Reading an antibody interface with a Caldisphaera transposase

The target, a transposase from Caldisphaera or possibly one domain of it: MEKVSEILNSNLEWSDVERFLYYRPYHYHVLIKKTNIGHPKESGYKRSYGEYNGEKYDWRKTLIDGSCAHVREYDTYYIVHRDRVNPDDNLIKHIALDSLKSLPKILPFIIPILLLRYNYKLVKKKRLRRSIK

The starting antibody Fv: VH: QVQLQQPGAELVKPGASVRLSCKASGYTFTRYNVYWVRQRPGQGLQSIGGINTRDDKTNFNERFKTKATLTVDKSSSIAYLQLNSLTSEDSAVYYCTRNGLVFIEYYEQYWGQGTLVTVSA VL: DIQMTQTTSSLSASLGDRVTISCRASQDIVVLLNWYQQKPDGTVKLLIYYANRLHSGVSSRFSGSGSGTDYSLTIKNLEQEDIATYFCQQDYSNVWTFGGGTKLEIK

Computed backbone of the complex, before any changes:
């Protein structure tokens, strides 16, 4: 089972979970019970296959900033995290930016790009935190 | 101050129905599920079911699927448990409880004081 | 419904002892397990949530551990006020279920 960073135990909408994850590092995993949240399909998520086995229901949604909310569906709960890139939009870029197994092979080519994007996203997240507060 | 207020006692006849109330105050009612738990004299804790107070979805423990109905009145912040076709086996204390909050505050679960239901022939 | 089994229904111990109460789930509950204390007067209090997290205001003499199907509650330096019945409860499924309880008594 995936390591869980946080358990959300309030009645939430998917927009609340997306805002929570936006404030956290990429790949920060949260668990939320199905008794506390509606189905992701009703909130704009599309059915997708998981990276590791393709047997579980995965749901993905590309967010406004181009990042991806990734939902893995279990029997009574979801585990949710945010990826930099939706693999349904660009698989190679997703592997390059979100997959640690592939990083050593491509890291020298993407580091300058990641540094530029990180600085841009950091400034944008600072402004978003102020408006939410 | 978070409170779940329940009436102290209900006396009912076999075969009748009763509706137990749980009045919530001190928090945003629709943010937390309400769960119902009973305890018969000398017995352990027995879960009845729960309700999502935002969307009214209910889930019941198997034994109570035909015995119990859960509803909420969002405007009054009251959760209701209705029990049908009562028998002496239903004589118990019935508690309402609110699930805890994890990501904003310390986890704090709250319980009502319970309603003693006596089913008397 | 997920069955929660506490095989020890009664446990005798002396003041100052360290006691451990066990709980087994009929399936993996992913550390979504709570521990409760019920005093002889009937008062029910949450002690531990999500296997090992101490509830607000609960003594650090209480601790929880476990994963998968096997969980335990440990009480260090047993005190008179710890005499109670202890229940485990799973929060994994859409409904709660409780263990049968373990009554802690003084020798």
């Amino acid at each position: 089972m995936e390591k869980v960073s946080e358990i959300l135990n309030s009645n939430l909408e998917w927009s609340d979970v997306e805002r929570f994850l936006y404030y956290r590092p990429y790949h920060y995993h949260v668990l939320i019970k199905k008794t506390n949240i509606g189905h992701p399909k009703e909130s704009g998520y599309k059915r997708s296959y998981g990276e590791y086995n393709g047997e579980k229901y995965d749901w993905r949604k590309t967010l406004i900033d181009g990042s991806c909310a990734h939902v893995r569906e279990y029997d009574t709960y979801y585990i949710v995290h945010r990826d930099r890139v939706n693999p349904d939009d660009n698989l190679i870029k997703h592997i390059a930016l979100d997959s640690l197994k592939s990083l050593p092979k491509i890291l020298p080519f993407i580091i300058p790009i990641l540094l530029l994007r990180y600085n841009y996203k950091l400034v944008k997240k600072k402004r978003l935190r102020r408006s939410i507060k | 101050q978070v409170q779940l207020q329940q009436p102290g006692a209900e006396l009912v006849k076999p075969g009748a129905s009763v509706r137990l109330s749980c009045k919530a105050s001190g928090y945003t009612f629709t943010r937390y599920n309400v769960y119902w738990v009973r305890q018969r004299p000398g017995q352990g804790l027995q879960s009845i079911g729960g309700i999502n107070t935002r969307d009214d979805k209910t889930n019941f423990n198997e034994r109570f699927k035909t015995k119990a109905t859960l509803t909420v009145d969002k405007s009054s912040s009251i959760a209701y448990l209705q029990l049908n076709s009562l028998t002496s086996e239903d004589s118990a204390v019935y508690y309402c409880t609110r699930n805890g909050l994890v990501f904003i505050e310390y986890y704090e679960q709250y319980w009502g004081q319970g309603t003693l239901v006596t089913v008397s022939a | 419904d997920i069955q929660m089994t506490q095989t020890t229904s009664s446990l005798s111990a002396s003041l100052g002892d360290r006691v451990t109460i066990s709980c087994r789930a009929s399936q993996d509950i992913v550390v979504l397990l709570n521990w409760y204390q019920q005093k002889p007067d009937g008062t029910v209090k949450l002690l531990i949530y999500y296997a090992n997290r101490l509830h607000s205001g609960v003594s650090s003499r209480f601790s929880g551990s476990g994963s998968g199907t096997d969980y335990s509650l440990t009480i260090k330096n047993l005190e008179q006020e710890d005499i109670a019945t202890y229940f485990c409860q799973q929060d994994y499924s859409n409904v709660w279920t409780f263990g049968g309880g373990t009554k802690l008594e003084i020798k």

The site spans the target's N-terminal stretch from M1 to F20, the segment from L31 to G38, and D75 to Y77. Binder residues are labelled HC (heavy chain) or LC (light chain) and numbered sequentially along each chain; unlabelled residues are the target's. Every structure and binding outcome here is computed, with nothing measured. Each variant is compared with the current lead, initially the starting design.

Q: HC Y32 grazes S10 and N11, while HC N99 hydrogen-bonds to N9. What follows from HC Y to Q at position 32 and N to Q at position 99?

A: Predicted affinity increases, and both substitutions are kept. HC Q32 hydrogen-bonds to S10 and the N9 backbone, HC Q99 retains only faint contact, and HC R54 gains a salt bridge to D16. A flexible amide at HC 32 may suit this polar loop better than a ring.

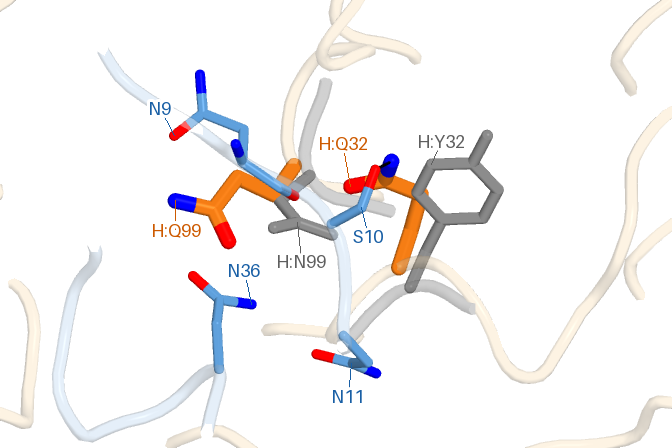
HC Y32Q and N99Q near N9, S10, N11 and N36, with old side chains gray, new ones orange and target residues blue. In every panel, a dashed line is a polar contact in that particular model; only those that persist from model to model count as bonds in the text.

Q: HC R54 bonds to the N11 backbone and pairs with E13 and D16; HC N59 brushes T35. What about HC R to H at position 54 and N to K at position 59?

A: Predicted affinity decreases sharply, and no reliable complex emerges. Histidine, shorter and mostly neutral, probably cannot sustain those salt bridges, though the lysine may share the blame.

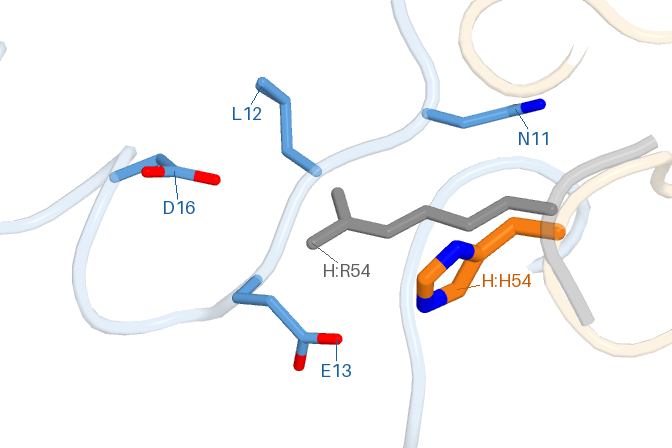
HC R54H, overlaid on the earlier pose, near N11, L12, E13 and D16.

Q: HC N52 hydrogen-bonds to N11 and the T35 backbone, HC R54 holds its salt bridges, and HC G100 and HC V102 lie by N9. How does the binder take HC N to M at position 52, R to Q at 54, G to A at 100 and V to L at 102?

A: The decrease in predicted affinity is large, with the binder's placement uncertain. Lost polar bonds or crowding near N9 could each be responsible.

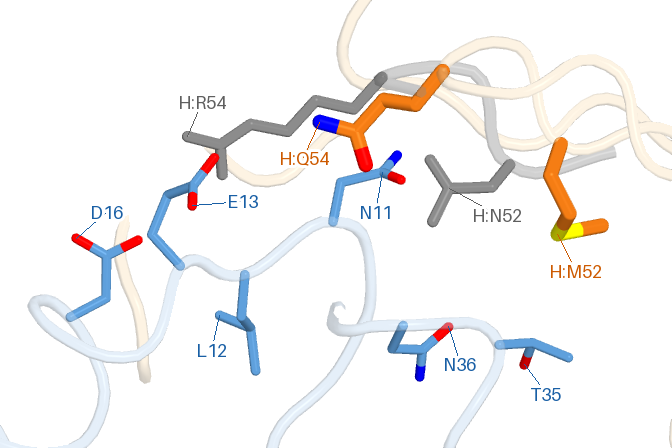
HC R54Q and N52M near N11, E13, D16 and T35.

Q: LC L32 skims I7 and K33, and the backbone of LC S93 bonds to K33. What comes of LC L to V at position 32 and S to V at position 93?

A: Predicted affinity falls steeply, leaving no dependable structure. Valine branches close to the backbone and might distort either loop.

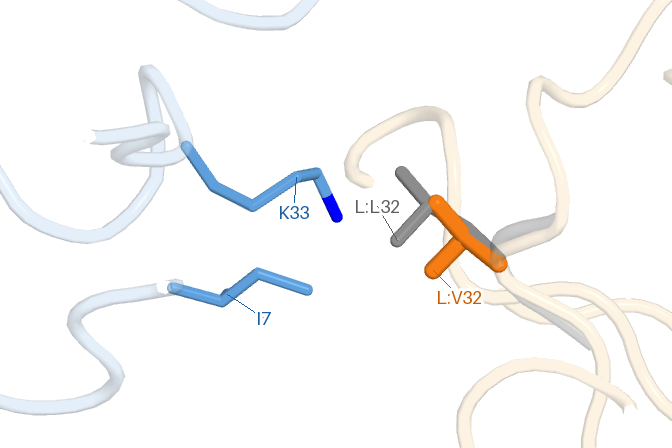
LC L32V, overlaid on the earlier pose, beside I7 and K33.

Q: HC R54 pairs with E13 and D16, HC Y107 grazes N9, LC D91 pairs with K33, and LC Y92 rests against T76 and Y77. Suppose we make HC R to K at position 54 and Y to F at 107, plus LC D to R at 91 and Y to Q at 92?

A: A large decrease in predicted affinity follows, and the pose is unresolved. Putting arginine opposite K33 turns attraction into repulsion, a plausible but unisolated cause.

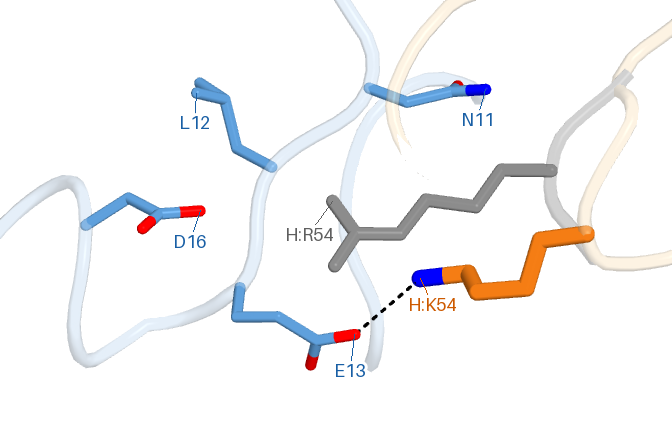
HC R54K near N11, L12, E13 and D16.

Q: HC N59 brushes T35 and HC L101 brushes N9; LC V30 lies against M1 and Y77, and LC Y92 against T76 and Y77. What happens with HC N to D at position 59 and L to E at 101, plus LC V to D at 30 and Y to D at 92?

A: Predicted affinity decreases greatly, with no trustworthy arrangement found. Carboxylates are costly to bury and probably fit poorly beside M1, Y77 and the acidic D75.

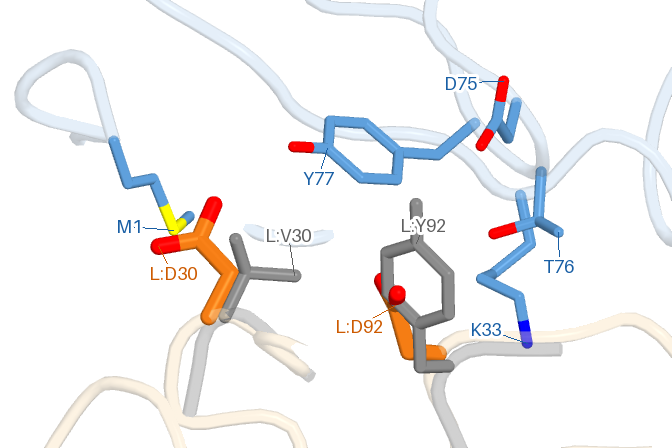
LC V30D and Y92D, overlaid on the earlier pose, near M1, D75, T76 and Y77.

Q: LC V31 has no lasting target contact, whereas LC Y92 bonds through its backbone to T76 and leans on Y77. Where do LC V to L at position 31 and Y to P at position 92 take us?

A: To a far lower predicted affinity. LC P92 keeps the T76 bond but loses the packing, and LC L31 stays clear of the target. The bond from LC Y50 to N9 and the bridge from HC R54 to D16 also go. Proline may be too short to cover Y77.

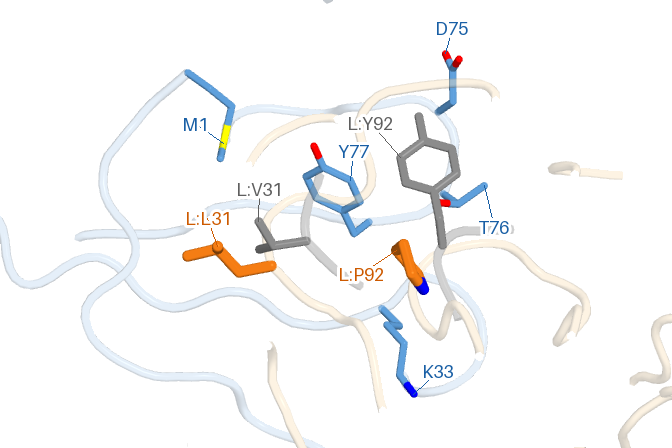
LC Y92P and V31L near M1, D75, T76 and Y77.

Q: HC R31 bonds backbone to backbone with N11, and LC Y92 still meets T76 and Y77. What is the effect of HC R to K at position 31 and LC Y to R at position 92?

A: Predicted affinity increases, making this the current lead. HC K31 preserves the backbone bond. LC R92 keeps the T76 bond and Y77 packing and adds a salt bridge to D75. Elsewhere, LC R53 pairs with E6, while HC R54 releases D16. Arginine's long stem and charged tip seem suited to an aromatic beside an acid, although the substitutions are not tested separately.

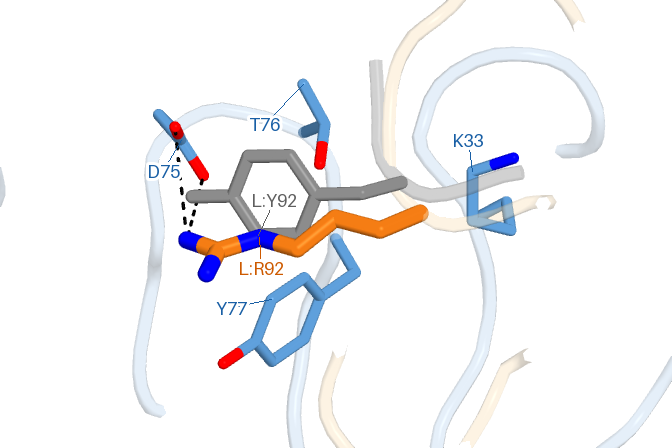
LC Y92R beside K33, D75, T76 and Y77.

Q: HC N52 bonds to N11 and the T35 backbone, while HC E108 has no consistent partner. What do HC N to S at position 52 and E to S at position 108 do?

A: Predicted affinity decreases, so the lead stands. HC S52 only grazes its former partners, HC S108 finds none, and HC R54 trades E13 for I37. Hydrogen bonds lost without replacement at HC 52 may explain the drop.

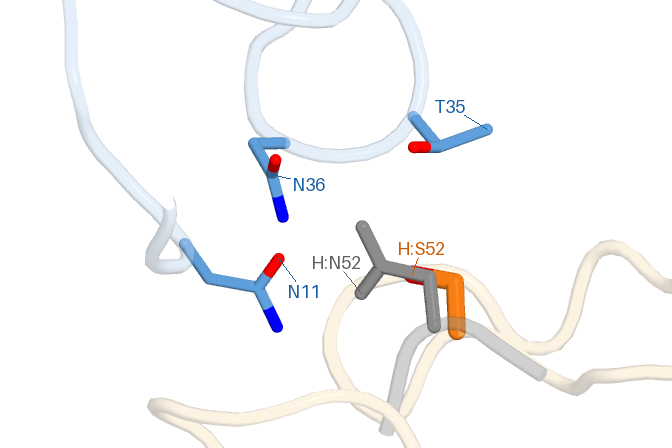
HC N52S near N11, T35 and N36.

Q: HC L101 lightly meets N9 and S10, and LC H55 makes no regular contact. How do HC L to G at position 101 and LC H to Y at position 55 fare?

A: Both carry forward, as predicted affinity increases. HC G101 just brushes S10, LC Y55 remains away from the target, and some packing against L8 and N9 disappears. The contacts do not explain this gain; glycine might let the loop relax.

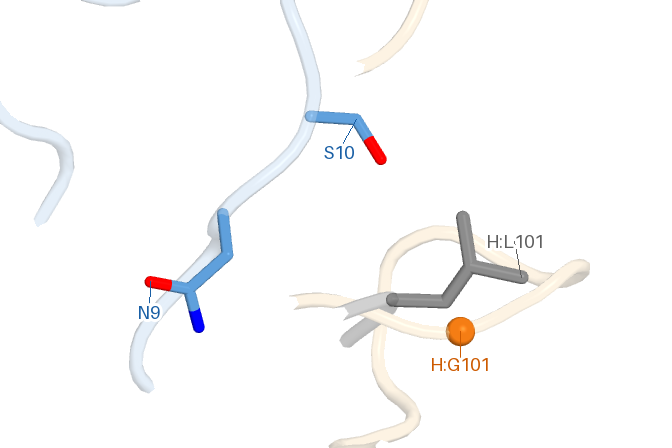
HC L101G beside N9 and S10.

Q: HC N52 bonds to N11 and T35, HC T53 skims N11, and neither HC E108 nor LC V31 has a stable partner. What if we combine HC N to S at position 52, T to R at 53 and E to S at 108 with LC V to N at 31?

A: Predicted affinity increases, and all the substitutions enter the lead. HC S52 now bonds to the T35 backbone, and the HC S108 backbone to N9; HC R53 and LC N31 contribute little directly. HC R54 settles against I37 and G38, and HC I104 reaches D16, although HC Q32 and LC Y50 lose hydrogen bonds. The same serines accompanied a decrease earlier, so their value apparently depends on the surrounding residues.

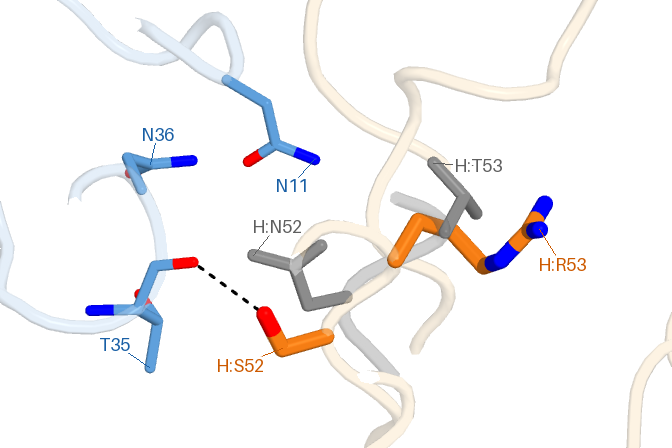
HC N52S and T53R near N11, T35 and N36.

Q: HC I104 nestles among S10, L12, D16 and F20, and the LC S93 backbone bonds to K33. What results from HC I to S at position 104 and LC S to I at position 93?

A: Predicted affinity decreases markedly, and the docking becomes uncertain. Serine would leave the hydrophobic patch uncovered, while isoleucine may crowd the light-chain loop.

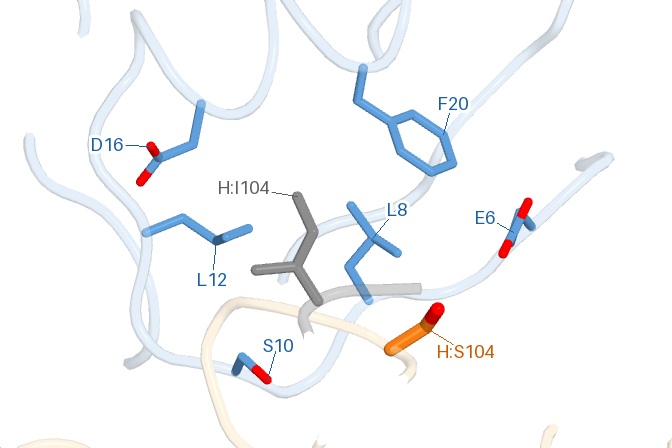
HC I104S, overlaid on the earlier pose, near S10, L12, D16 and F20.

Q: HC Q99 grazes N9, HC E105 lies against F20, LC L32 meets L31 and Y77, and LC S93 bonds to K33. What about HC Q to H at position 99 and E to S at 105, with LC L to I at 32 and S to Q at 93?

A: Again the decrease in predicted affinity is large, without a credible complex. Every variant altering LC L32 or LC S93 fares badly, suggesting a tight local fit, but neither is changed alone.

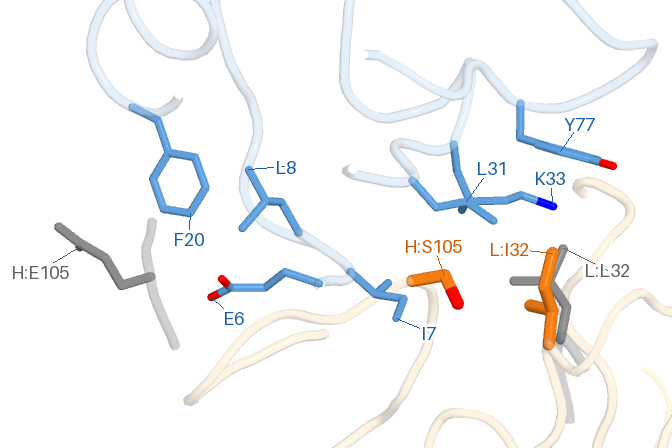
LC L32I and HC E105S, overlaid on the earlier pose, near F20, L31, K33 and Y77.

Q: HC N33 hydrogen-bonds to N11 and the T35 backbone, and HC S108 bonds through its backbone to N9. What follows HC N to T at position 33 and S to L at position 108?

A: Predicted affinity drops heavily, and the binding geometry is undetermined. Threonine probably cannot span N11 and T35 as the amide does, and leucine may disturb the loop near N9.

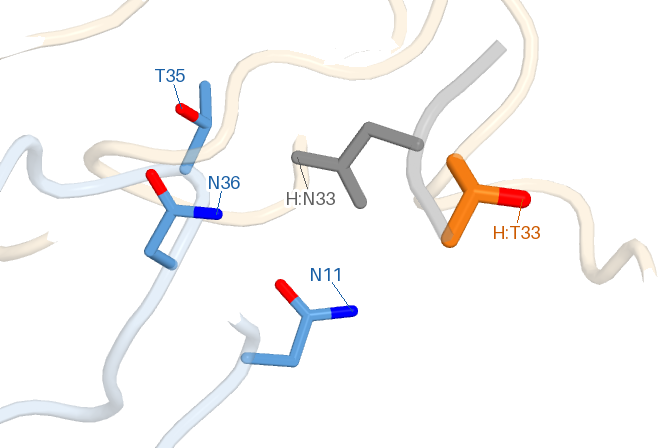
HC N33T, overlaid on the earlier pose, near N11, T35 and N36.

The best design overall is the lead that introduced HC R53, with a confidently modelled interface and far higher predicted affinity than the start: VH: QVQLQQPGAELVKPGASVRLSCKASGYTFTKQNVYWVRQRPGQGLQSIGGISRRDDKTNFNERFKTKATLTVDKSSSIAYLQLNSLTSEDSAVYYCTRQGGVFIEYYSQYWGQGTLVTVSA VL: DIQMTQTTSSLSASLGDRVTISCRASQDIVNLLNWYQQKPDGTVKLLIYYANRLYSGVSSRFSGSGSGTDYSLTIKNLEQEDIATYFCQQDRSNVWTFGGGTKLEIK

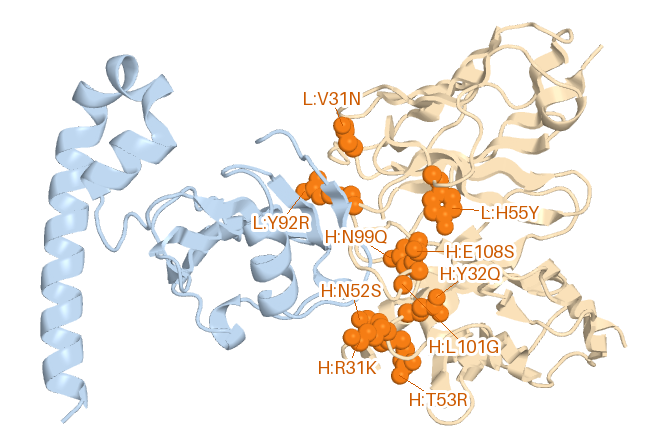
The final complex, with the target pale blue, the binder pale orange and side chains that differ from the start as orange spheres.

What does this target want? Along N9 to N11 and at T35, the predictions favor hydrogen bonding: an amide at HC 33, serine at HC 52 in the right surroundings, and backbone bonds from HC K31, HC G101 and HC S108. They favor a hydrophobic side chain at HC 104 against L12 and F20, with LC V30, LC L32 and LC Y50 covering the surface formed by M1, V4, I7, L31 and Y77. Charges should be complementary, with LC D91 facing K33 and LC R92 facing D75. Arginine stays at HC 54, though it ends up against I37 and G38 rather than in salt bridges.

The predictions discourage acids near Y77, a positive charge at LC 91, proline at LC 92, branching near the backbone at LC 32, and anything larger than serine at LC 93. Because the substitutions come in groups, each of these preferences remains an inference.